# Design review: a nanobody against a helix-hairpin-helix domain

The target was a helix-hairpin-helix domain-containing protein from Pseudomonadota.

Target sequence: TELRTRAKDALLTMEIAREEKVEEVSQDLRELEGVTPELLAKLADGGIHTRDDLADLAVDELVELSGLDEAAARALIIKAREHWFK

Starting nanobody, numbered sequentially along the chain: QVQLVESGGGSVQAGGSLRLSCVASGDTFSIRAYGWFRQAPGKEREGVAALLTRDNSAYYADSVKGRFTVSLDNAKNTVYLQMNSLKPEDTALYYCAAVFRPGRGLYEPEAYSYWGQGTQVTVSA

In silico complex, binder last:
Amino acid sequence: TELRTRAKDALLTMEIAREEKVEEVSQDLRELEGVTPELLAKLADGGIHTRDDLADLAVDELVELSGLDEAAARALIIKAREHWFK
Amino acid sequence: QVQLVESGGGSVQAGGSLRLSCVASGDTFSIRAYGWFRQAPGKEREGVAALLTRDNSAYYADSVKGRFTVSLDNAKNTVYLQMNSLKPEDTALYYCAAVFRPGRGLYEPEAYSYWGQGTQVTVSA
């Protein structure tokens, strides 16, 4: 019972920390086409909180962080960078 | 702190080429983007090229695409602007700029935190 209680506390602590990171993400990242809630959580956990943070990644870094395949990661980064060229 | 020093400007005839250099010193490992800007007399400073240091991606204003190439030599902390097929309208003072965190439009001067003093390029007809 003590082991189960510590496991529940650890899981709750992790959930709260994940929710706090997701709450820190900017609206421009939340609204970017192709960023699902699952992807957003992975980005936030890796310290990627804004569209500009995502745009500054190399493709292999996004693959490592998100588990996306290389083509999907490349497409997302290209999309994220579009606002830099207006 | 970062210091940027441009060189390589000069006078050429239309159709000619020049290569500008920008030597960066200081906290160069923190630089995430370099930009080349130019300002002709009586005009606003405009972005001509940008380079992202994480993957060496290069970006160009429409007016210079196909004629200018930006590159980075990390070993020398030097950014180059190769300018080919120069036109009189390319005449301007050319500036190198750098930033630790790209955020706004990379062709906008406001996106950059550090600036060089500029090097003059004059293209005669």

All structures and outcomes were computed rather than measured, with the effect of each edit inferred from the predicted interface.

## CDR2 and CDR3 around Asp56, Arg81 and Trp84

Round 1 applied R54Q and L106R to the starting design, the first reference, and was predicted to weaken binding. In CDR2, Arg54 had formed salt bridges with the target's Asp56 and Glu61. In CDR3, Leu106 had rested against the target's Trp84 and Phe85, with a backbone-to-backbone hydrogen bond to Trp84. The variant could not be placed reliably, and either the lost charge pairing or the new charge beside the rings could have been responsible.

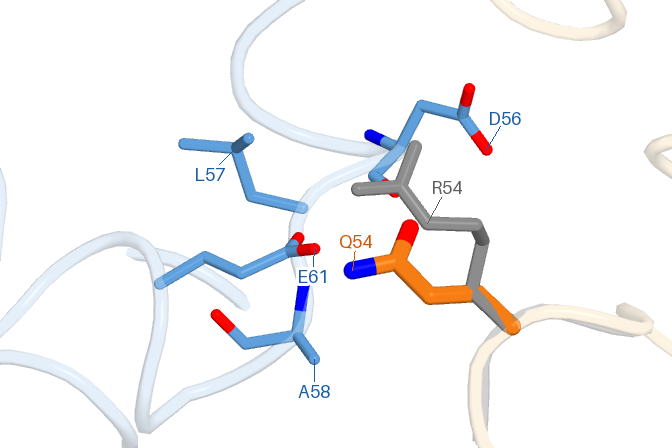
R54Q near target Asp56 and Glu61, overlaid on the reference pose, with the old side chain gray, the new one orange and target residues blue. Each close-up shows one of several predicted models, with close polar atoms joined by dashes; the text goes by what most predictions agree on, which may be fewer bonds.

Round 2 combined P102H, G103L and E108R, which together were predicted to weaken binding. The binder's Pro102 had lain against target Asp56 and Trp84, while Gly103 grazed Asp52 and Trp84, and Glu108 grazed Lys86. No dependable pose emerged. Two bulkier residues may have distorted CDR3, but the charge reversal at 108 could also have contributed.

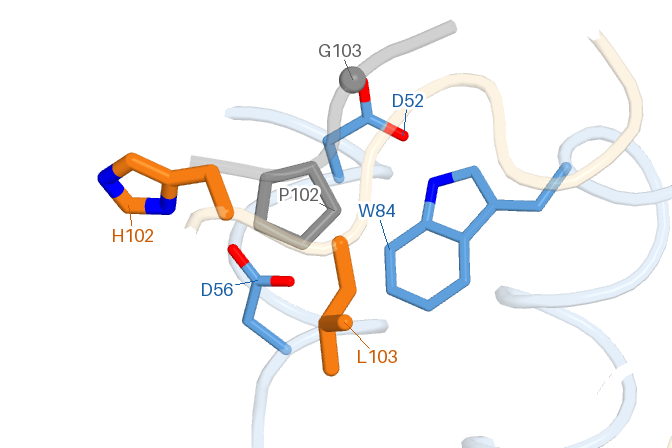
P102H and G103L beside target Asp52, Asp56 and Trp84.

With P102F and G103A in round 3, binding was again predicted to weaken, and the pose was uncertain. Proline restricts the backbone and glycine permits unusual turns, so replacing both may have changed how the loop met the target's Trp84.

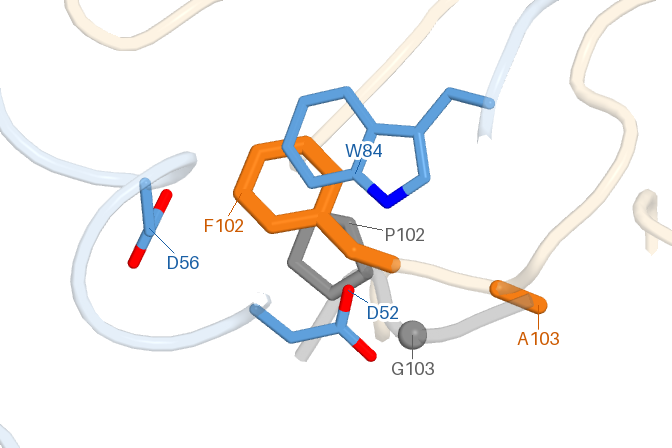
P102F and G103A with target Asp52, Asp56 and Trp84.

D55E, alone in round 4, was predicted to weaken binding. The binder's Asp55 had made a salt bridge with the target's Arg81. Glutamate kept the charge and added one methylene, yet the complex no longer modelled convincingly. The longer reach may have suited this reference poorly.

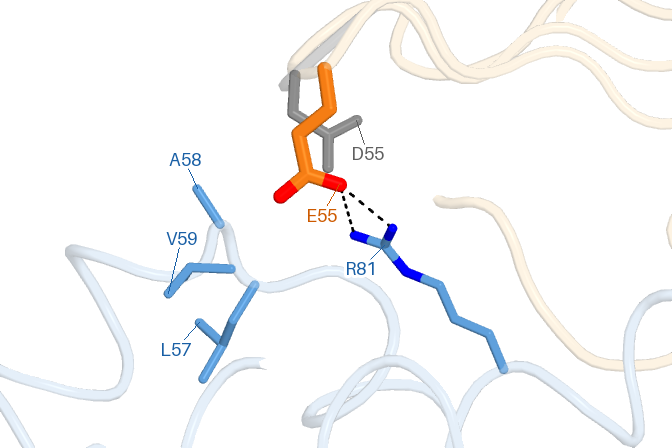
D55E near target Leu57, Ala58, Val59 and Arg81.

Round 5 paired L106K with Y107N and was predicted to weaken binding. The binder's Leu106 and Tyr107 had both contacted the target's Phe85, with Leu106 also covering Trp84. Two polar replacements probably offered these rings a poorer surface, although no trustworthy pose was available to show it.

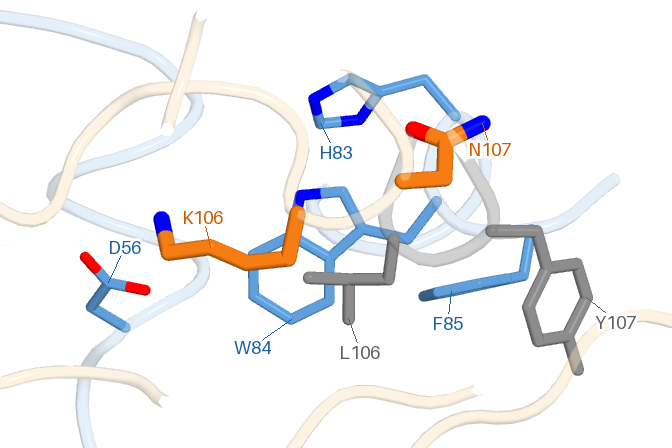
L106K and Y107N near target His83, Trp84 and Phe85.

In round 6, the set of R54S, R101Y and L106D was predicted to weaken binding and left the binder's placement unresolved. It removed Arg54's salt bridges and the one between Arg101 and the target's Asp53, while putting a carboxylate where leucine had met aromatic rings. Any of these could have been costly. After this round, the starting design was still the reference.

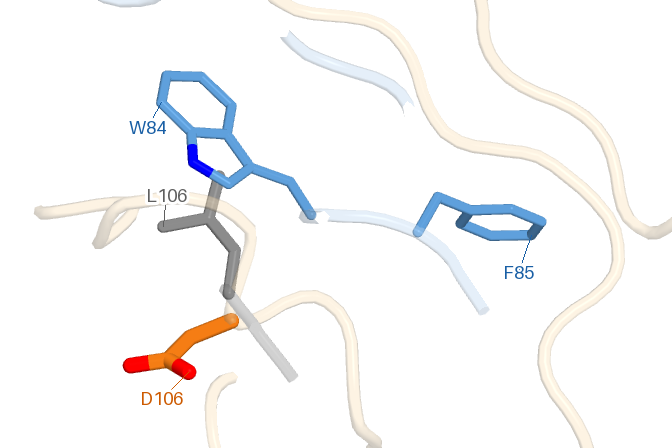
L106D beside target Trp84 and Phe85.

## The binder surface facing Phe85 and its neighbours

Round 7 introduced Y59G and F100L, a pair predicted to strengthen binding, and this design became the reference. In CDR2, Tyr59 had hydrogen-bonded to the target's Arg81 and leaned against Phe85, whereas Gly59 only brushed Phe85. Neither Phe100 nor Leu100 in CDR3 had a consistent target contact.

Elsewhere, the binder's Leu52 gained contact with target Phe85 and Tyr107 with Lys86, while Pro102 lost contact with Asp56. Removing the tyrosine may have let the target settle differently, but an indirect effect of Leu100 was also possible.

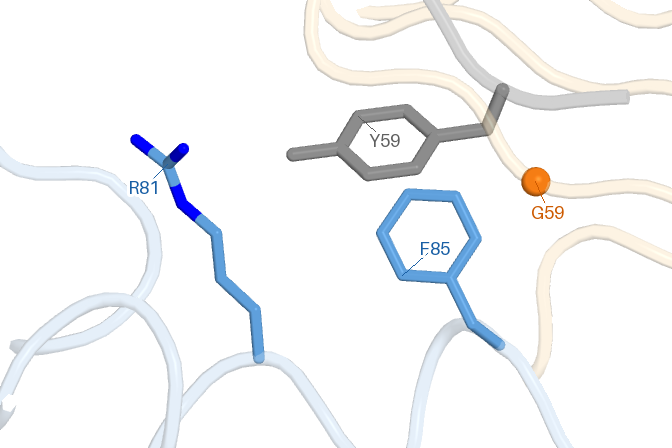
Y59G with target Arg81 and Phe85.

L106R and Y107H in round 8 were predicted to weaken binding sharply. Leu106 had covered the target's Trp84 and Phe85, and Tyr107 now spanned Phe85 and Lys86. The variant had no reliable pose. As in round 5, making both positions more polar plausibly undermined a largely nonpolar contact.

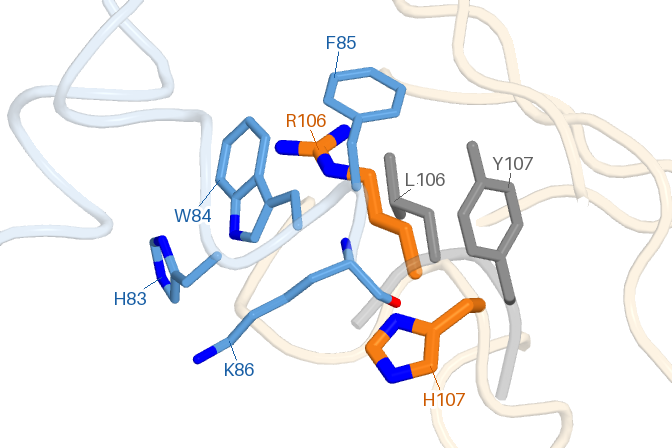
L106R and Y107H, overlaid on the reference pose, near target Trp84, Phe85 and Lys86.

Round 9 made the single edit P102A, which was predicted to weaken binding. Alanine still lay against the target's Trp84, as proline had, and new contacts appeared between binder Ala50 and target Phe85 and between binder Arg104 and target His83. The contacts therefore did not explain the decline. Proline's hold on the loop shape may have mattered.

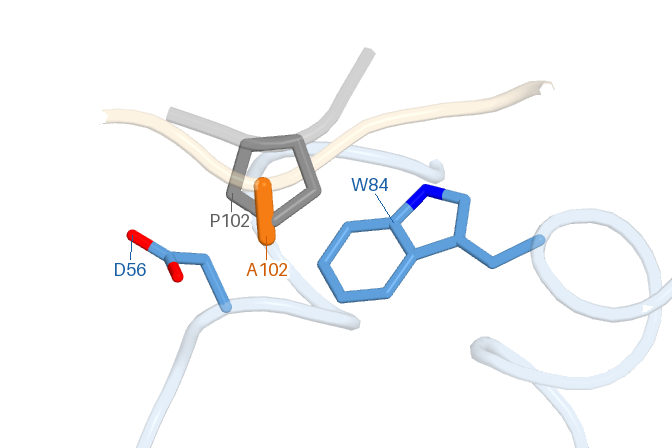
P102A beside target Asp56 and Trp84.

A large predicted weakening of binding followed L52D in round 10. The binder's Leu52, in CDR2, had nestled against the target's Arg81, Trp84 and Phe85, and the aspartate variant could not be positioned with confidence. Although aspartate can pair with arginine, the cost of burying its charge beside two aromatic rings probably outweighed that opportunity.

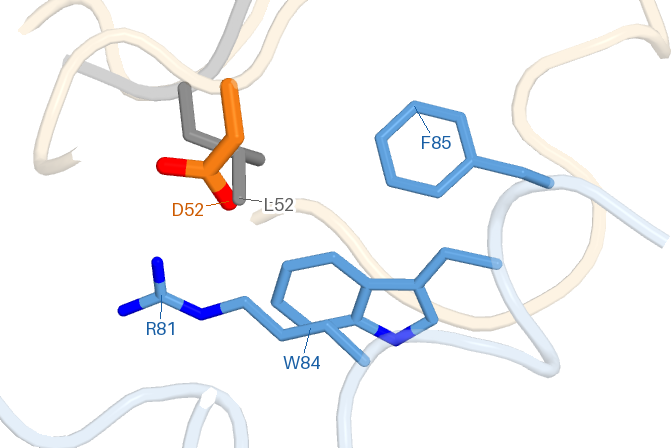
L52D among target Arg81, Trp84 and Phe85.

G59M, in round 11, was also predicted to weaken binding greatly. Gly59 had made only glancing contact with the target's Phe85, and methionine yielded no credible pose. It may have filled space that the reference needed open. Size alone was an incomplete explanation, since the starting design had accommodated tyrosine here. The round 7 design remained the reference.

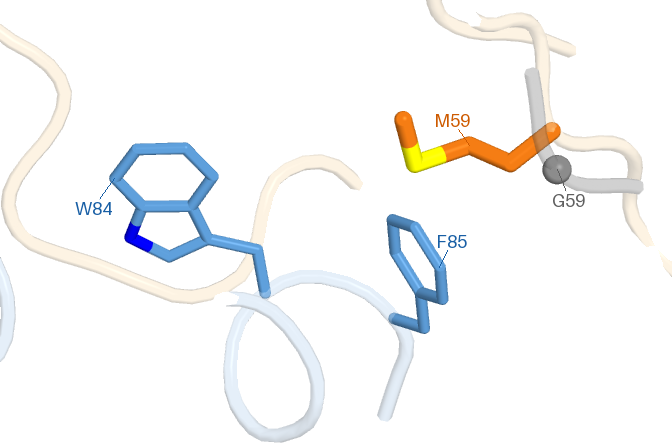
G59M near target Trp84 and Phe85.

## The loops around Asp52 and Asp56

Round 12 made the edit G103N and was predicted to strengthen binding, so it was carried into the reference. Like glycine, Asn103 only skimmed the target's Asp52 and Trp84, leaving the gain unexplained by contacts. Asparagine tolerates many of the turn conformations that glycine adopts, and it may have steadied CDR3.

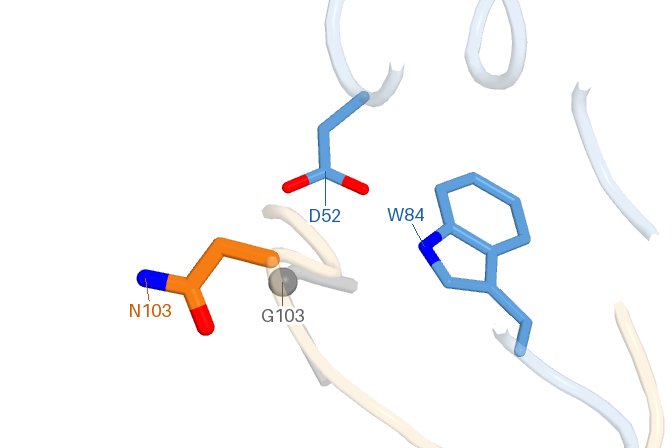
G103N beside target Asp52 and Trp84.

In round 13, A33I, D55E and R104G together were predicted to strengthen binding, and all three entered the reference. Position 33 in CDR1 had no persistent target contact before or after. Glu55 kept the salt bridge to the target's Arg81. Arg104 had only grazed target Asp52 and Trp84, whereas Gly104 hydrogen-bonded to Asp52 through its backbone.

The surrounding contacts shifted too. The binder's Arg54 bridged to Asp56 in place of Glu61, Pro102 regained Asp56, Arg101 lost a salt bridge with Asp56, and Leu52 lost contact with Arg81. The binder's Arg32 also came close to the like-charged Arg81. The new backbone bond was a plausible benefit, but no single edit could be credited. D55E had been unfavorable alone in round 4, so it was either offset here or better suited to the changed surroundings.

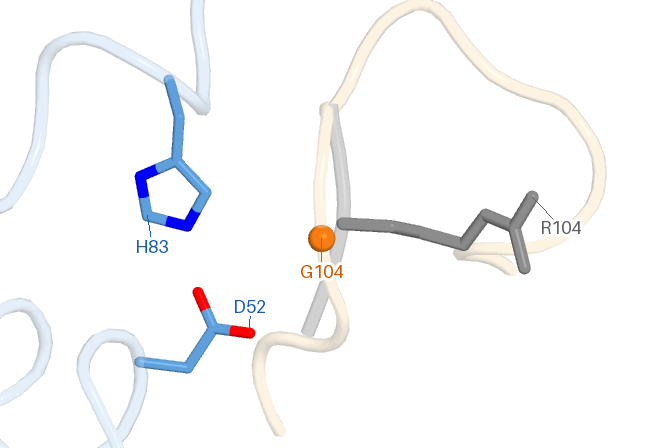
R104G with target Asp52 and His83.

R32S in round 14 was predicted to weaken binding severely. Arg32, in CDR1, had formed a salt bridge with the target's Asp56, and the short, neutral serine left no well-defined pose. That bridge apparently mattered more than any relief from repulsion by the target's Arg81.

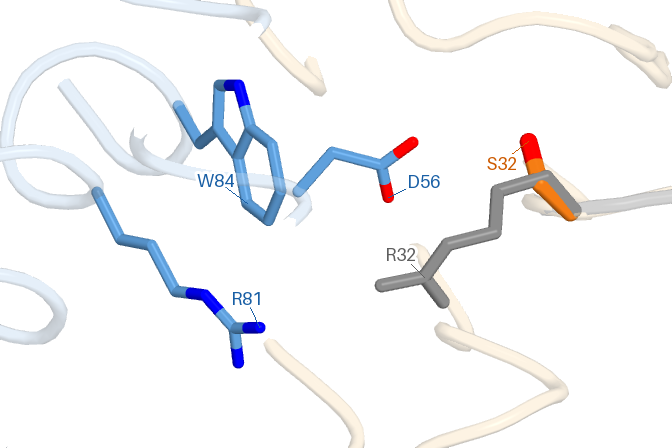
R32S, overlaid on the reference pose, near target Asp56, Arg81 and Trp84.

## CDR3 along Trp84, Phe85 and Lys86

For L106Y in round 15, the prediction was a steep weakening of binding, with no settled pose. Leucine had fitted against the target's Trp84 and Phe85 while its backbone bonded to Trp84. Tyrosine's broad, rigid ring may have disturbed that arrangement, suggesting that the site needed a particular shape as well as nonpolar surface.

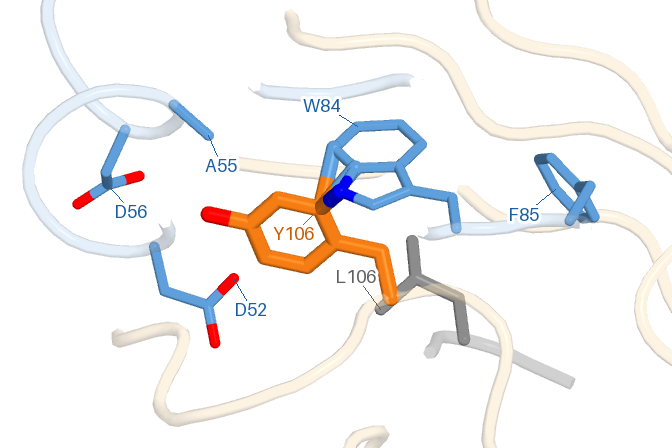
L106Y near target Asp52, Asp56, Trp84 and Phe85.

Round 16 introduced P102L, which was predicted to weaken binding substantially. Pro102 by then touched the target's Asp52, Asp56 and Trp84, while the leucine variant lacked a believable placement. Leucine probably both relaxed the backbone and crowded this small space.

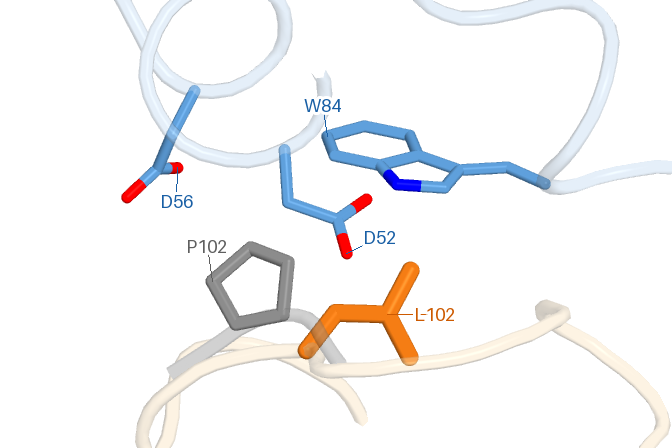
P102L, overlaid on the reference pose, with target Asp52, Asp56 and Trp84.

G105S and Y107L, combined in round 17, were predicted to weaken binding markedly. Gly105 had lightly touched the target's His83 and Trp84, and serine added hydrogen bonds to the backbone of Trp84 and Lys86. Leu107 retained tyrosine's contact with Phe85 but lost Lys86. The binder's Leu52 also recovered contact with Arg81, and Arg54 its bridge to Glu61. These additions did not translate into a benefit. Losing tyrosine's reach or glycine's flexibility could have been the cause.

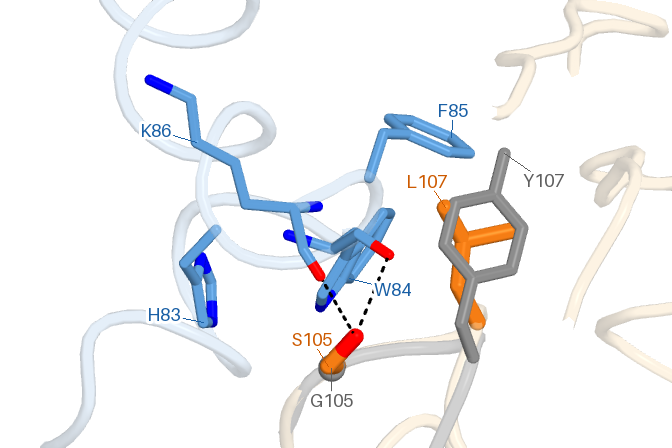
G105S and Y107L beside target His83, Trp84, Phe85 and Lys86.

P102Y in round 18 was predicted to weaken binding heavily, and the pose became uncertain. A large aromatic side chain replaced the compact ring that had met the target's Asp52, Asp56 and Trp84. Since even alanine had been unfavorable, the position probably depended on proline's backbone constraint as well as its size.

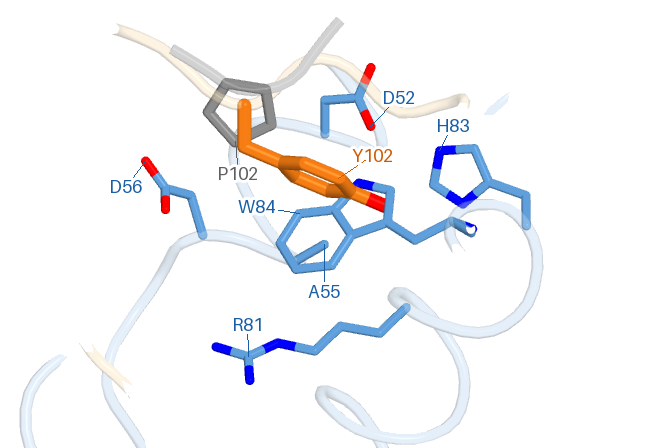
P102Y, overlaid on the reference pose, near target Asp52, Asp56, Arg81 and Trp84.

## The interface as a whole

The best design was the round 13 reference, carrying A33I, D55E, Y59G, F100L, G103N and R104G. It was predicted to bind far more strongly than the starting nanobody, and its interface was modelled with confidence.

Final sequence: QVQLVESGGGSVQAGGSLRLSCVASGDTFSIRIYGWFRQAPGKEREGVAALLTRENSAGYADSVKGRFTVSLDNAKNTVYLQMNSLKPEDTALYYCAAVLRPNGGLYEPEAYSYWGQGTQVTVSA

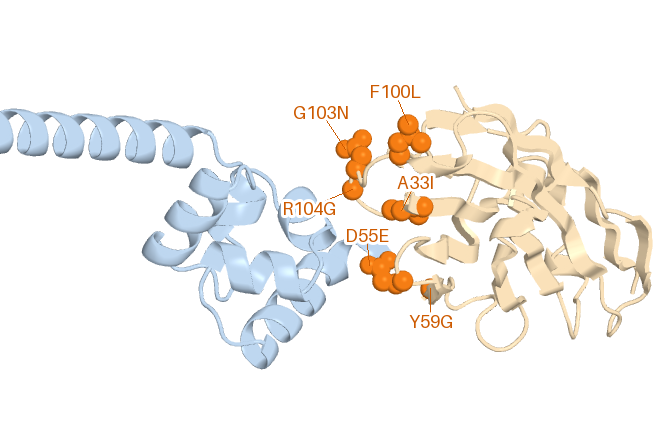
The whole final complex, with the target pale blue, the binder pale orange and side chains that differ from the start as orange spheres.

The predictions favored a close nonpolar fit around the target's helical Trp84 and Phe85. On the binder, that meant leucine at 52 and 106, with the backbone of 106 bonded to Trp84, and proline at 102. Tyrosine at 107 extended the contact to Lys86, although it was never replaced on its own.

Around this patch, the predictions favored complementary charges. Binder Arg32 and Arg54 paired with target Asp56, with the clearer evidence for Arg32, and an acidic side chain at 55 paired with target Arg81. Asparagine was preferred to glycine at 103. Glycine at 59 and at 104, the latter offering its backbone to target Asp52, each arrived in a favorable combination of edits.

The predictions argued against aspartate at 52, tyrosine or charged residues at 106, methionine at 59, and giving up Arg32 or Pro102, though the charged residues at 106 were only tested alongside other edits. Extra contacts alone did not make a better design, and the predictions generally favored preserving the fit of CDR3 against the target's aromatic pair.